Side-chain swaps in a minibinder against an SMI1/KNR4 family protein

The binder covers a patch of helix and loop where aromatic and leucine side chains lie among acidic ones. The target is an SMI1/KNR4 family protein from Streptosporangiaceae, possibly a single domain of it. All structures and effects on binding here come from calculation, not experiment.

Target sequence: MLERIRQLVLDIEAADNDFVFLPPMSEEEVGEVEEQIGVRLPEEYRTFITSVTRGEEDTGYEPLWSPADGLLLLAEGQDQPGAPFPFSPQQAADLVKRVRAGESRAIEGPCDGALPIYGGSAGEGFACLVLSGPLQGTVWSYWDLGWTPEFDAETGQIETFFEFAERVLREYLD

Starting binder, 66 residues: SSRRREDLTPREERQREAFRALLEMLRAGGAEITEEDLRTAERIAEEFPDNPFLGYVVRLVRSRAQ

Predicted structure:
């Protein structure tokens, strides 16, 4: 999966000069982020930002945020990436079930335990990566003060970082 | 649907440019946010009152400057 994502990044850069993906982070740079937030980054995301790219330089329209930029989108002293993510696996499963049944709902909650990684520029909200706990490494949208998991409509499985990244990067080439 | 820059409406492009300006203020750091930056942030909030994300980021700029 990583190799498909790497190829998507290369293809995007080849197709459009306006997209600039920044160089990967060193282990030391990632360690500094992890020390700042107090948690280890989920392995798929950590692998992506150390092997492929830390994120996009031009943060125009719905970009992949570097960790440095993602942290800037959190309210200092209020949003705590090191705090517990506010939802349990049962709450997550219940929400996915409701959405699949045609009930398009978000669960209200604080922007805690997560790192903004994607989107936001053109209007509303961003996708976040859950940093710890039983939902660690899953991707959720935080939009209009509510949380919605990013999930595969066929399986009901909440996307991991690689699944999310592959899907959104393919849309760049659409 | 495509999310490429060439597919943006003029209003979407202005929103993107507004967000970019706010992010540059945050990147510069609280000590570097000037009174002119704060006036710019206020104009952005006034221009896009129907965009709650831009409103949120304007509040981040104001808070960071304190």
């Amino acid at each position: 999966m990583l190799e498909r994502i790497r190829q998507l990044v290369l293809d995007i850069e080849a197709a459009d000069n306006d997209f600039v993906f920044l160089p990967p982070m060193s282990e030391e740079e990632v360690g500094e982020v992890e020390e700042q937030i107090g948690v280890r980054l989920p392995e798929e995301y950590r692998t992506f930002i150390t092997s492929v790219t830390r994120g996009e330089e031009d943060t125009g329209y719905e970009p992949l945020w570097s960790p440095a930029d993602g942290l800037l989108l959190l309210a200092e002293g209020q949003d705590q990436p090191g705090a517990p993510f506010p939802f349990s696996p049962q709450q997550a499963a219940d929400l996915v079930k409701r959405v699949r049944a045609g009930e398009s709902r978000a669960i209200e909650g604080p922007c805690d335990g997560a790192l903004p990684i994607y989107g936001g520029s053109a209007g509303e909200g961003f996708a976040c990566l859950v940093l710890s706990g039983p939902l660690q490494g899953t991707v959720w949208s935080y939009w209009d003060l509510g949380w919605t998991p990013e999930f595969d409509a066929e399986t009901g499985q909440i996307e991991t970082f690689f699944e999310f990244a592959e899907r959104v990067l393919r849309e760049y080439l659409d | 649907s495509s999310r490429r820059r060439e597919d943006l409406t003029p209003r979407e492009e202005r929103q993107r440019e507004a967000f970019r300006a706010l992010l540059e203020m945050l990147r510069a750091g609280g000590a570097e946010i000037t009174e002119e930056d704060l006036r710019t942030a206020e104009r952005i909030a006034e221009e896009f009152p129907d965009n709650p994300f831009l409103g949120y980021v304007v509040r981040l700029v104001r808070s960071r400057a304190q």

Swaps always name binder residues, and the target's residues are marked as such. Each candidate is built on and compared with the baseline, the best design so far.

Problem: What does R5K/Q15K do to the starting design?

Solution: Computed binding hardly moves, so the baseline stays. In the opening loop, K5 keeps arginine's salt bridge to target D18. In helix 1, K15 hydrogen-bonds to the backbone of target A122, which Q15 only grazed, yet this brings no net gain.

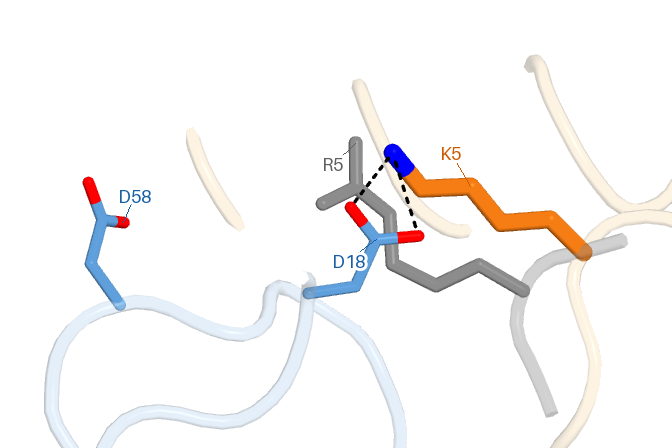
R5K near target D18 and D58, with the old side chain gray, the new one orange and target residues blue. The close-ups each come from a single predicted structure, whose polar contacts are dashed; some don't hold up in repeat predictions, and the text doesn't count them.

Problem: How does L23Y/Y56F fare?

Solution: It ranks far worse and is dropped. In helix 1, Y23 extends leucine's contact with target W65 to D58, D69, L72 and L73. In helix 3, F56 lacks the hydroxyl and loses hydrogen bonds to target D79 and the L73 backbone. That loss or an awkward fit of Y23 could be responsible.

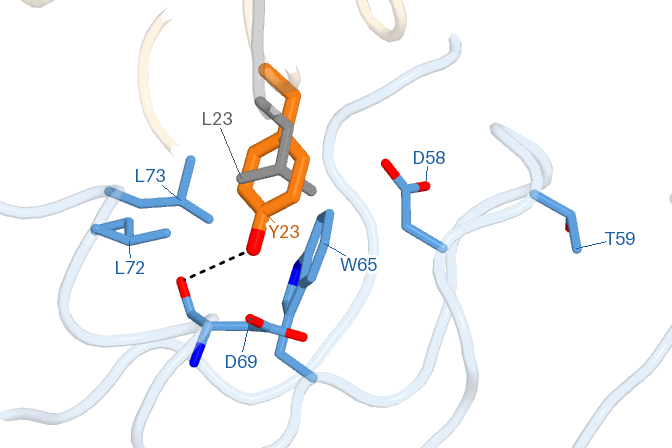
L23Y with target W65, D69, L72 and L73.

Problem: What follows from R16I/F53Y?

Solution: Predicted affinity is about level, and neither swap is kept. I16 in helix 1 still lies against target Y61, and Y53 in helix 3 still meets target F126, so both seem to preserve the main packing.

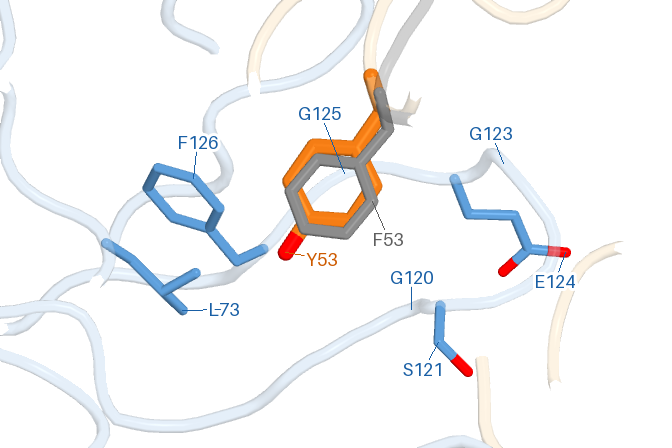
F53Y beside target G125 and F126.

Problem: What happens with R5K/L26S?

Solution: Computed binding goes down sharply, leaving no reliable pose, and the pair is discarded. Since R5K was tolerated earlier, suspicion falls on helix 1, where small, polar serine replaces a leucine that rested on target L72.

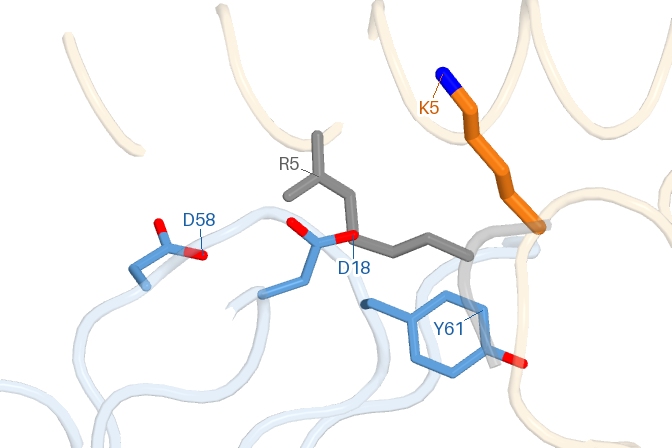
R5K with target D18, D58 and Y61.

Problem: Where does R16H/L23F rank?

Solution: It ranks better and becomes the baseline. H16 keeps contact with target G60 but leaves Y61. F23 spreads across target T59, W65, D69, L72 and L73, where leucine met only W65. A broad ring filling this largely nonpolar site is the likelier cause, though neither swap is tested alone.

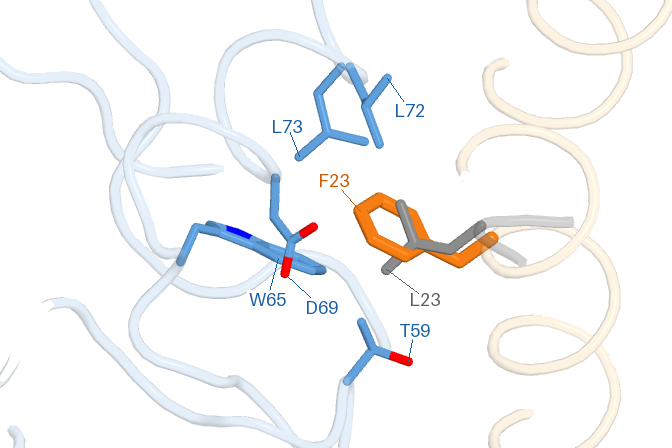
L23F among target T59, W65, D69, L72 and L73.

Problem: What is the effect of F19Y/L60F?

Solution: The calculation strongly disfavors it and cannot place the binder with confidence, so the baseline stands. F19 in helix 1 sat against target T59, W65 and S121, and L60 in helix 3 against target L73 and A75. Either site may lack room for a larger side chain.

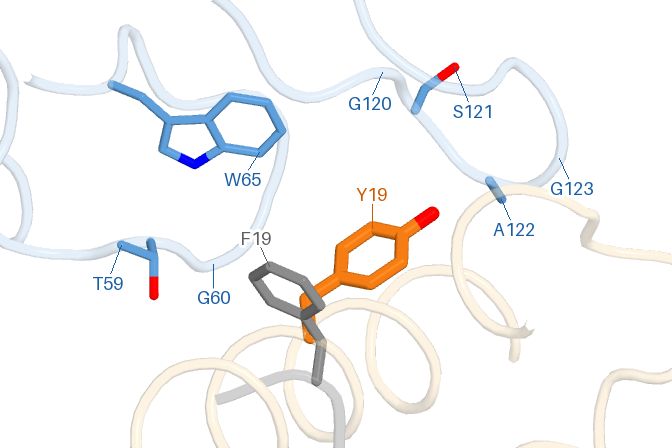
F19Y near target T59, W65 and S121.

Problem: How does S2A/R20Q compare?

Solution: It ranks about the same and is not adopted. Position 2 only brushes the target with either residue. Q20 in helix 1 gives up the salt bridge to target D58, which suggests that this charge pair is dispensable.

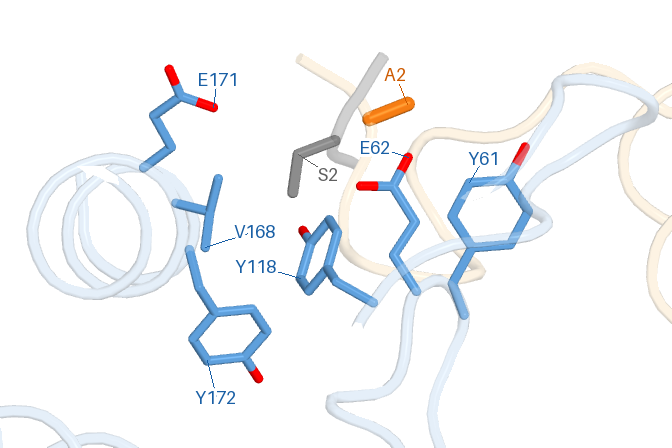
S2A near target E62 and E171.

Problem: What comes of F23N/R27H?

Solution: Predicted affinity decreases greatly, no dependable pose emerges, and the candidate is set aside. Asparagine removes the ring from target W65 and the nearby leucines. Histidine, shorter and mostly neutral, is unlikely to replace the salt bridge from R27 in helix 1 to target D69. Both changes may contribute.

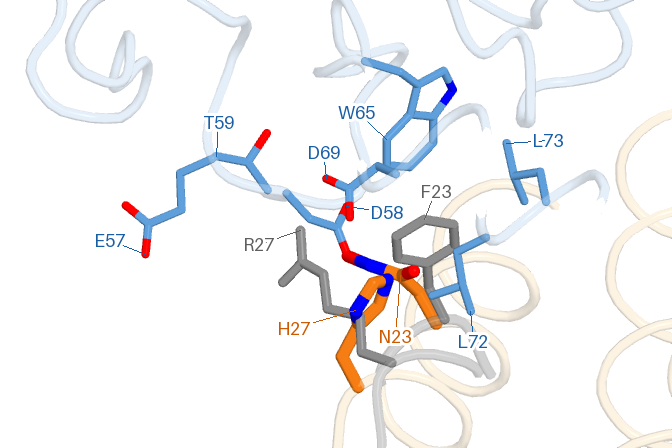
F23N/R27H with target W65, D69, L72 and L73.

Problem: What does R20K/Y56N/L60I do?

Solution: It is predicted to strengthen binding, and all three swaps carry forward. K20 loses the salt bridge to target D58, N56 leaves target L73 and F126 for L145, and I60 keeps leucine's contacts with target L73 and A75. The pose shifts, letting binder Q15 hydrogen-bond to target E124 and the A122 backbone. This reseating may explain the gain, but no single swap can be credited.

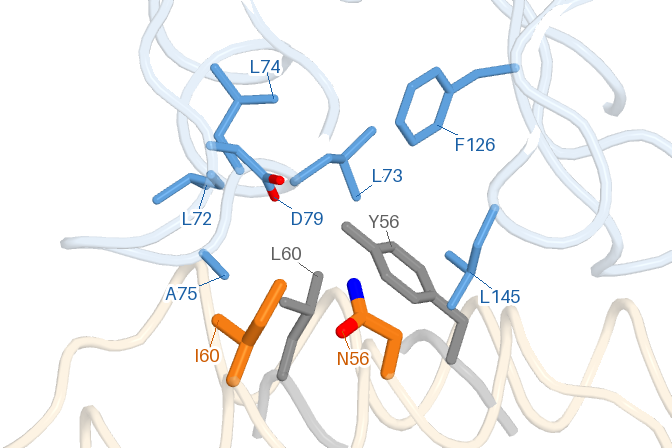
L60I and Y56N with target L73, A75, F126 and L145.

Problem: How does S2D/R27Y/L54A turn out?

Solution: Computed binding drops steeply, the pose is uncertain, and the baseline holds. S2 and L54, the latter in helix 3, had only glancing contacts. R27 paired with target D69 and lay on L72, so losing its charge is a plausible cause, although D2 also adds acid near target E171 and D174.

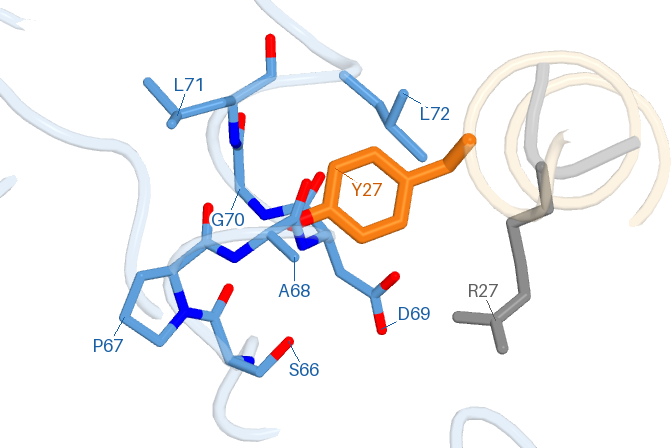
R27Y laid onto the earlier design's pose, near target D69 and L72.

Problem: What results from R4K/H16R/N56Q?

Solution: Computed binding goes up, making this the new baseline. Loop position 4 remains peripheral, and R16 lies on target Y61 as histidine did. Q56 keeps target L145 and adds hydrogen bonds to target Q78 and D79. Glutamine's extra reach probably helps, though the other swaps may share in the gain.

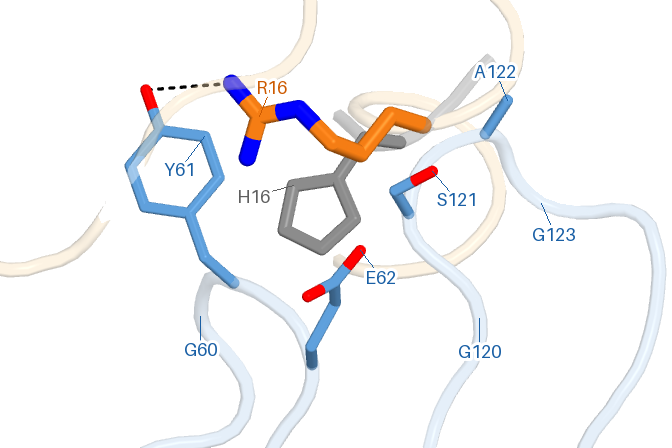
H16R beside target G60, Y61 and E62.

Problem: How does E24R/A45S/F53L rank?

Solution: It ranks much worse and is rejected. R24 in helix 1 loses glutamate's hydrogen bond to target T59, while position 45 in helix 2 has no lasting contact either way. L53 keeps target G125 and F126 but loses G123 and E124, perhaps because leucine covers this glycine-rich stretch less well than a flat ring.

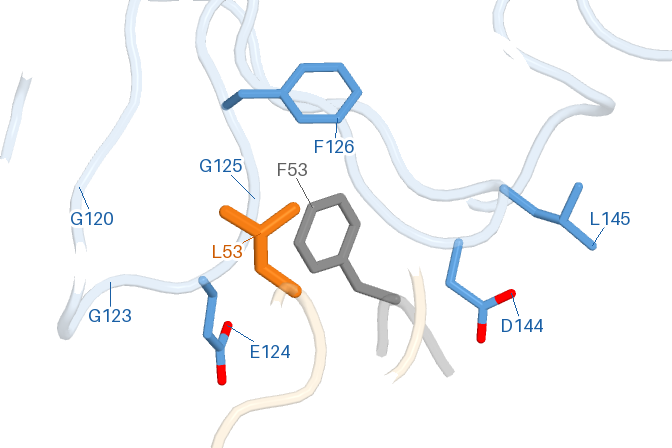
F53L with target G123, E124, G125 and F126.

Problem: What happens with S2Q/L26D/R27P?

Solution: It is predicted to weaken binding severely, yields no trustworthy pose, and goes no further. S2 was marginal, but D26 puts a charge where leucine met target L72. Proline removes the salt bridge to target D69 and a hydrogen bond to the E57 backbone, and may distort helix 1.

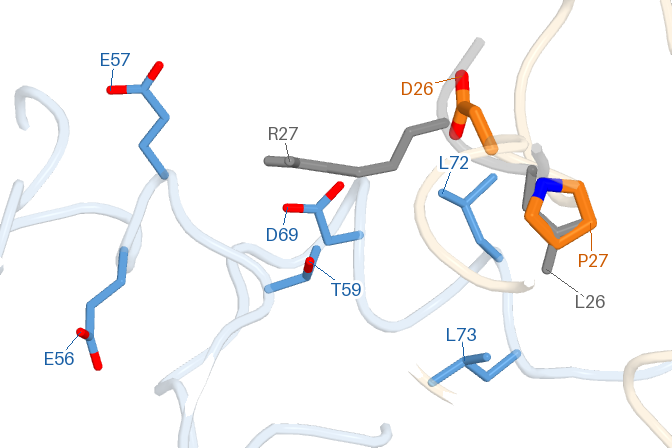
R27P/L26D laid onto the earlier design's pose, near target E57, D69 and L72.

Problem: What does R5V/Q15V change?

Solution: Predicted affinity decreases markedly, so the baseline is retained. V5 loses arginine's packing on target Y61, and V15 cannot make glutamine's hydrogen bond to the target A122 backbone. The pose shifts and binder F19 leaves target L73, suggesting that the damage spreads beyond the swapped sites.

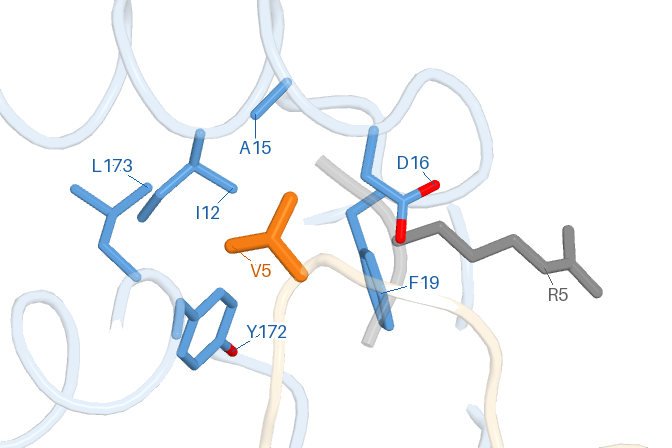
R5V with the old binder laid onto the new pose, near target D16 and F19.

Problem: How does S1N/R5K do?

Solution: Computed binding is essentially unchanged, and the swaps are left out. N1 adds a hydrogen bond from its backbone to target D16, while K5 loses target Y61. Either the effects cancel or these loop contacts matter little.

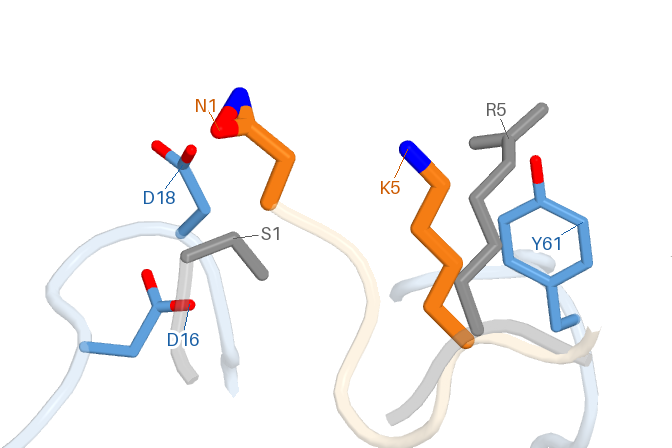
S1N/R5K with target D16, D18 and Y61.

Problem: What follows from E12Y/F23K/P52K?

Solution: The candidate is heavily disfavored by the calculation, lacks a credible pose, and is dropped. E12 in helix 1 touched target A122, and P52 in helix 3 rested on target D144 and L145. K23 brings a charge to the site lined by target W65, L72 and L73, a likely problem that cannot be separated from the other swaps.

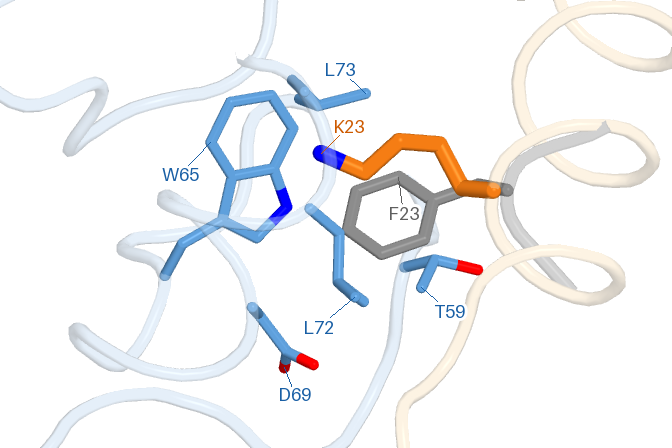
F23K laid onto the earlier design's pose, among target W65, L72 and L73.

Problem: Where does L8P/E24Y/F53L land?

Solution: It ranks far worse, leaving the baseline in place. Loop residue L8 had only skimmed the target, and P8 makes no steady contact. Y24 loses the hydrogen bond to target T59, and in a shifted pose L53 keeps only target F126. Both F53L candidates also change E24, so either position could account for the decline.

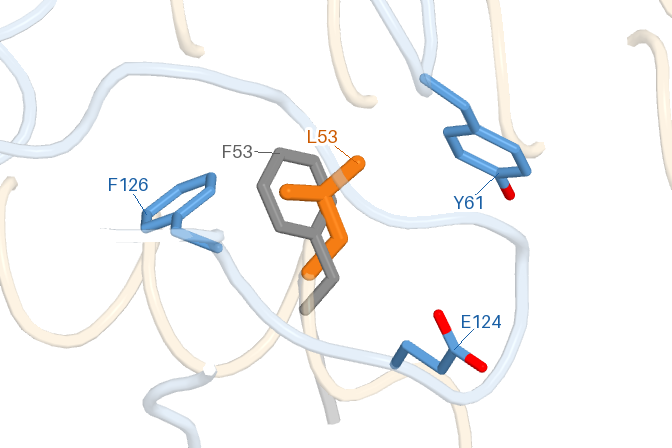
F53L with the old binder laid onto the new pose, near target E124 and F126.

Problem: What is the outcome of F53E/Q56L/R59L?

Solution: Computed binding goes down a long way, and these helix 3 swaps are not kept. The binder takes a different pose, with E53 pairing with target R54 instead of covering G123 to F126. L56 cannot hydrogen-bond to target Q78 and D79, and L59 loses a faint touch on target L145. Removing the ring and the amide together probably unseats the helix.

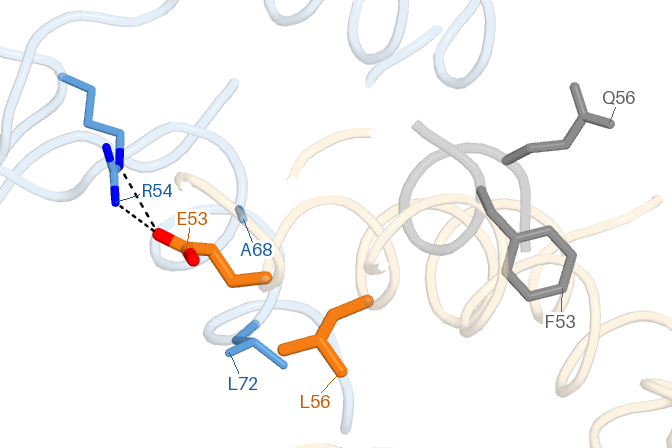
F53E/Q56L with the old binder laid onto the new pose, near target R54, A68 and L72.

The best design overall is the R4K/H16R/N56Q candidate, which ranks far better than the start and has a confidently predicted interface. Its net swaps are R4K/R20K/L23F/Y56Q/L60I.

Final binder: SSRKREDLTPREERQREAFKALFEMLRAGGAEITEEDLRTAERIAEEFPDNPFLGQVVRIVRSRAQ

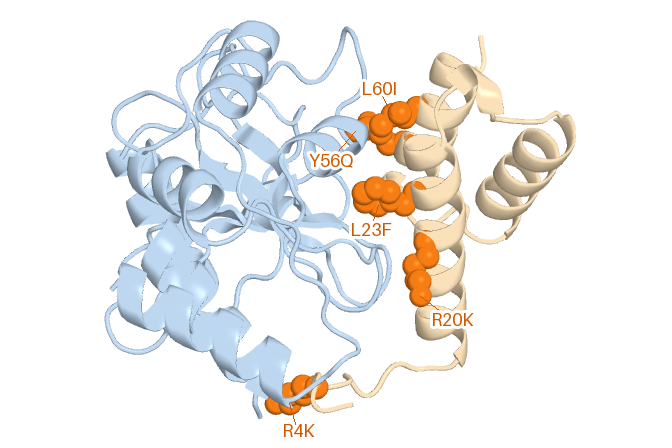
The final complex, with the target pale blue, the binder pale orange and side chains that differ from the start as orange spheres.

The predictions favor a nonpolar core over target W65, L72 and L73, made of binder F19, F23, L26 and I60, with an aromatic ring at 53 across target G123 to F126. Around it they favor polar side chains long enough to reach a partner: R27 to target D69, Q56 to target Q78 and D79, Q15 to the target A122 backbone, and possibly E24 to target T59. Binder positions 1, 2, 16 and 20 appear more forgiving.

The calculation disfavors candidates with polar or charged residues at 23 or 26, a replacement for R27, leucine or glutamate at 53, or extra bulk at 19 and 60 together. Because every swap comes with others, these preferences remain inferences from combinations.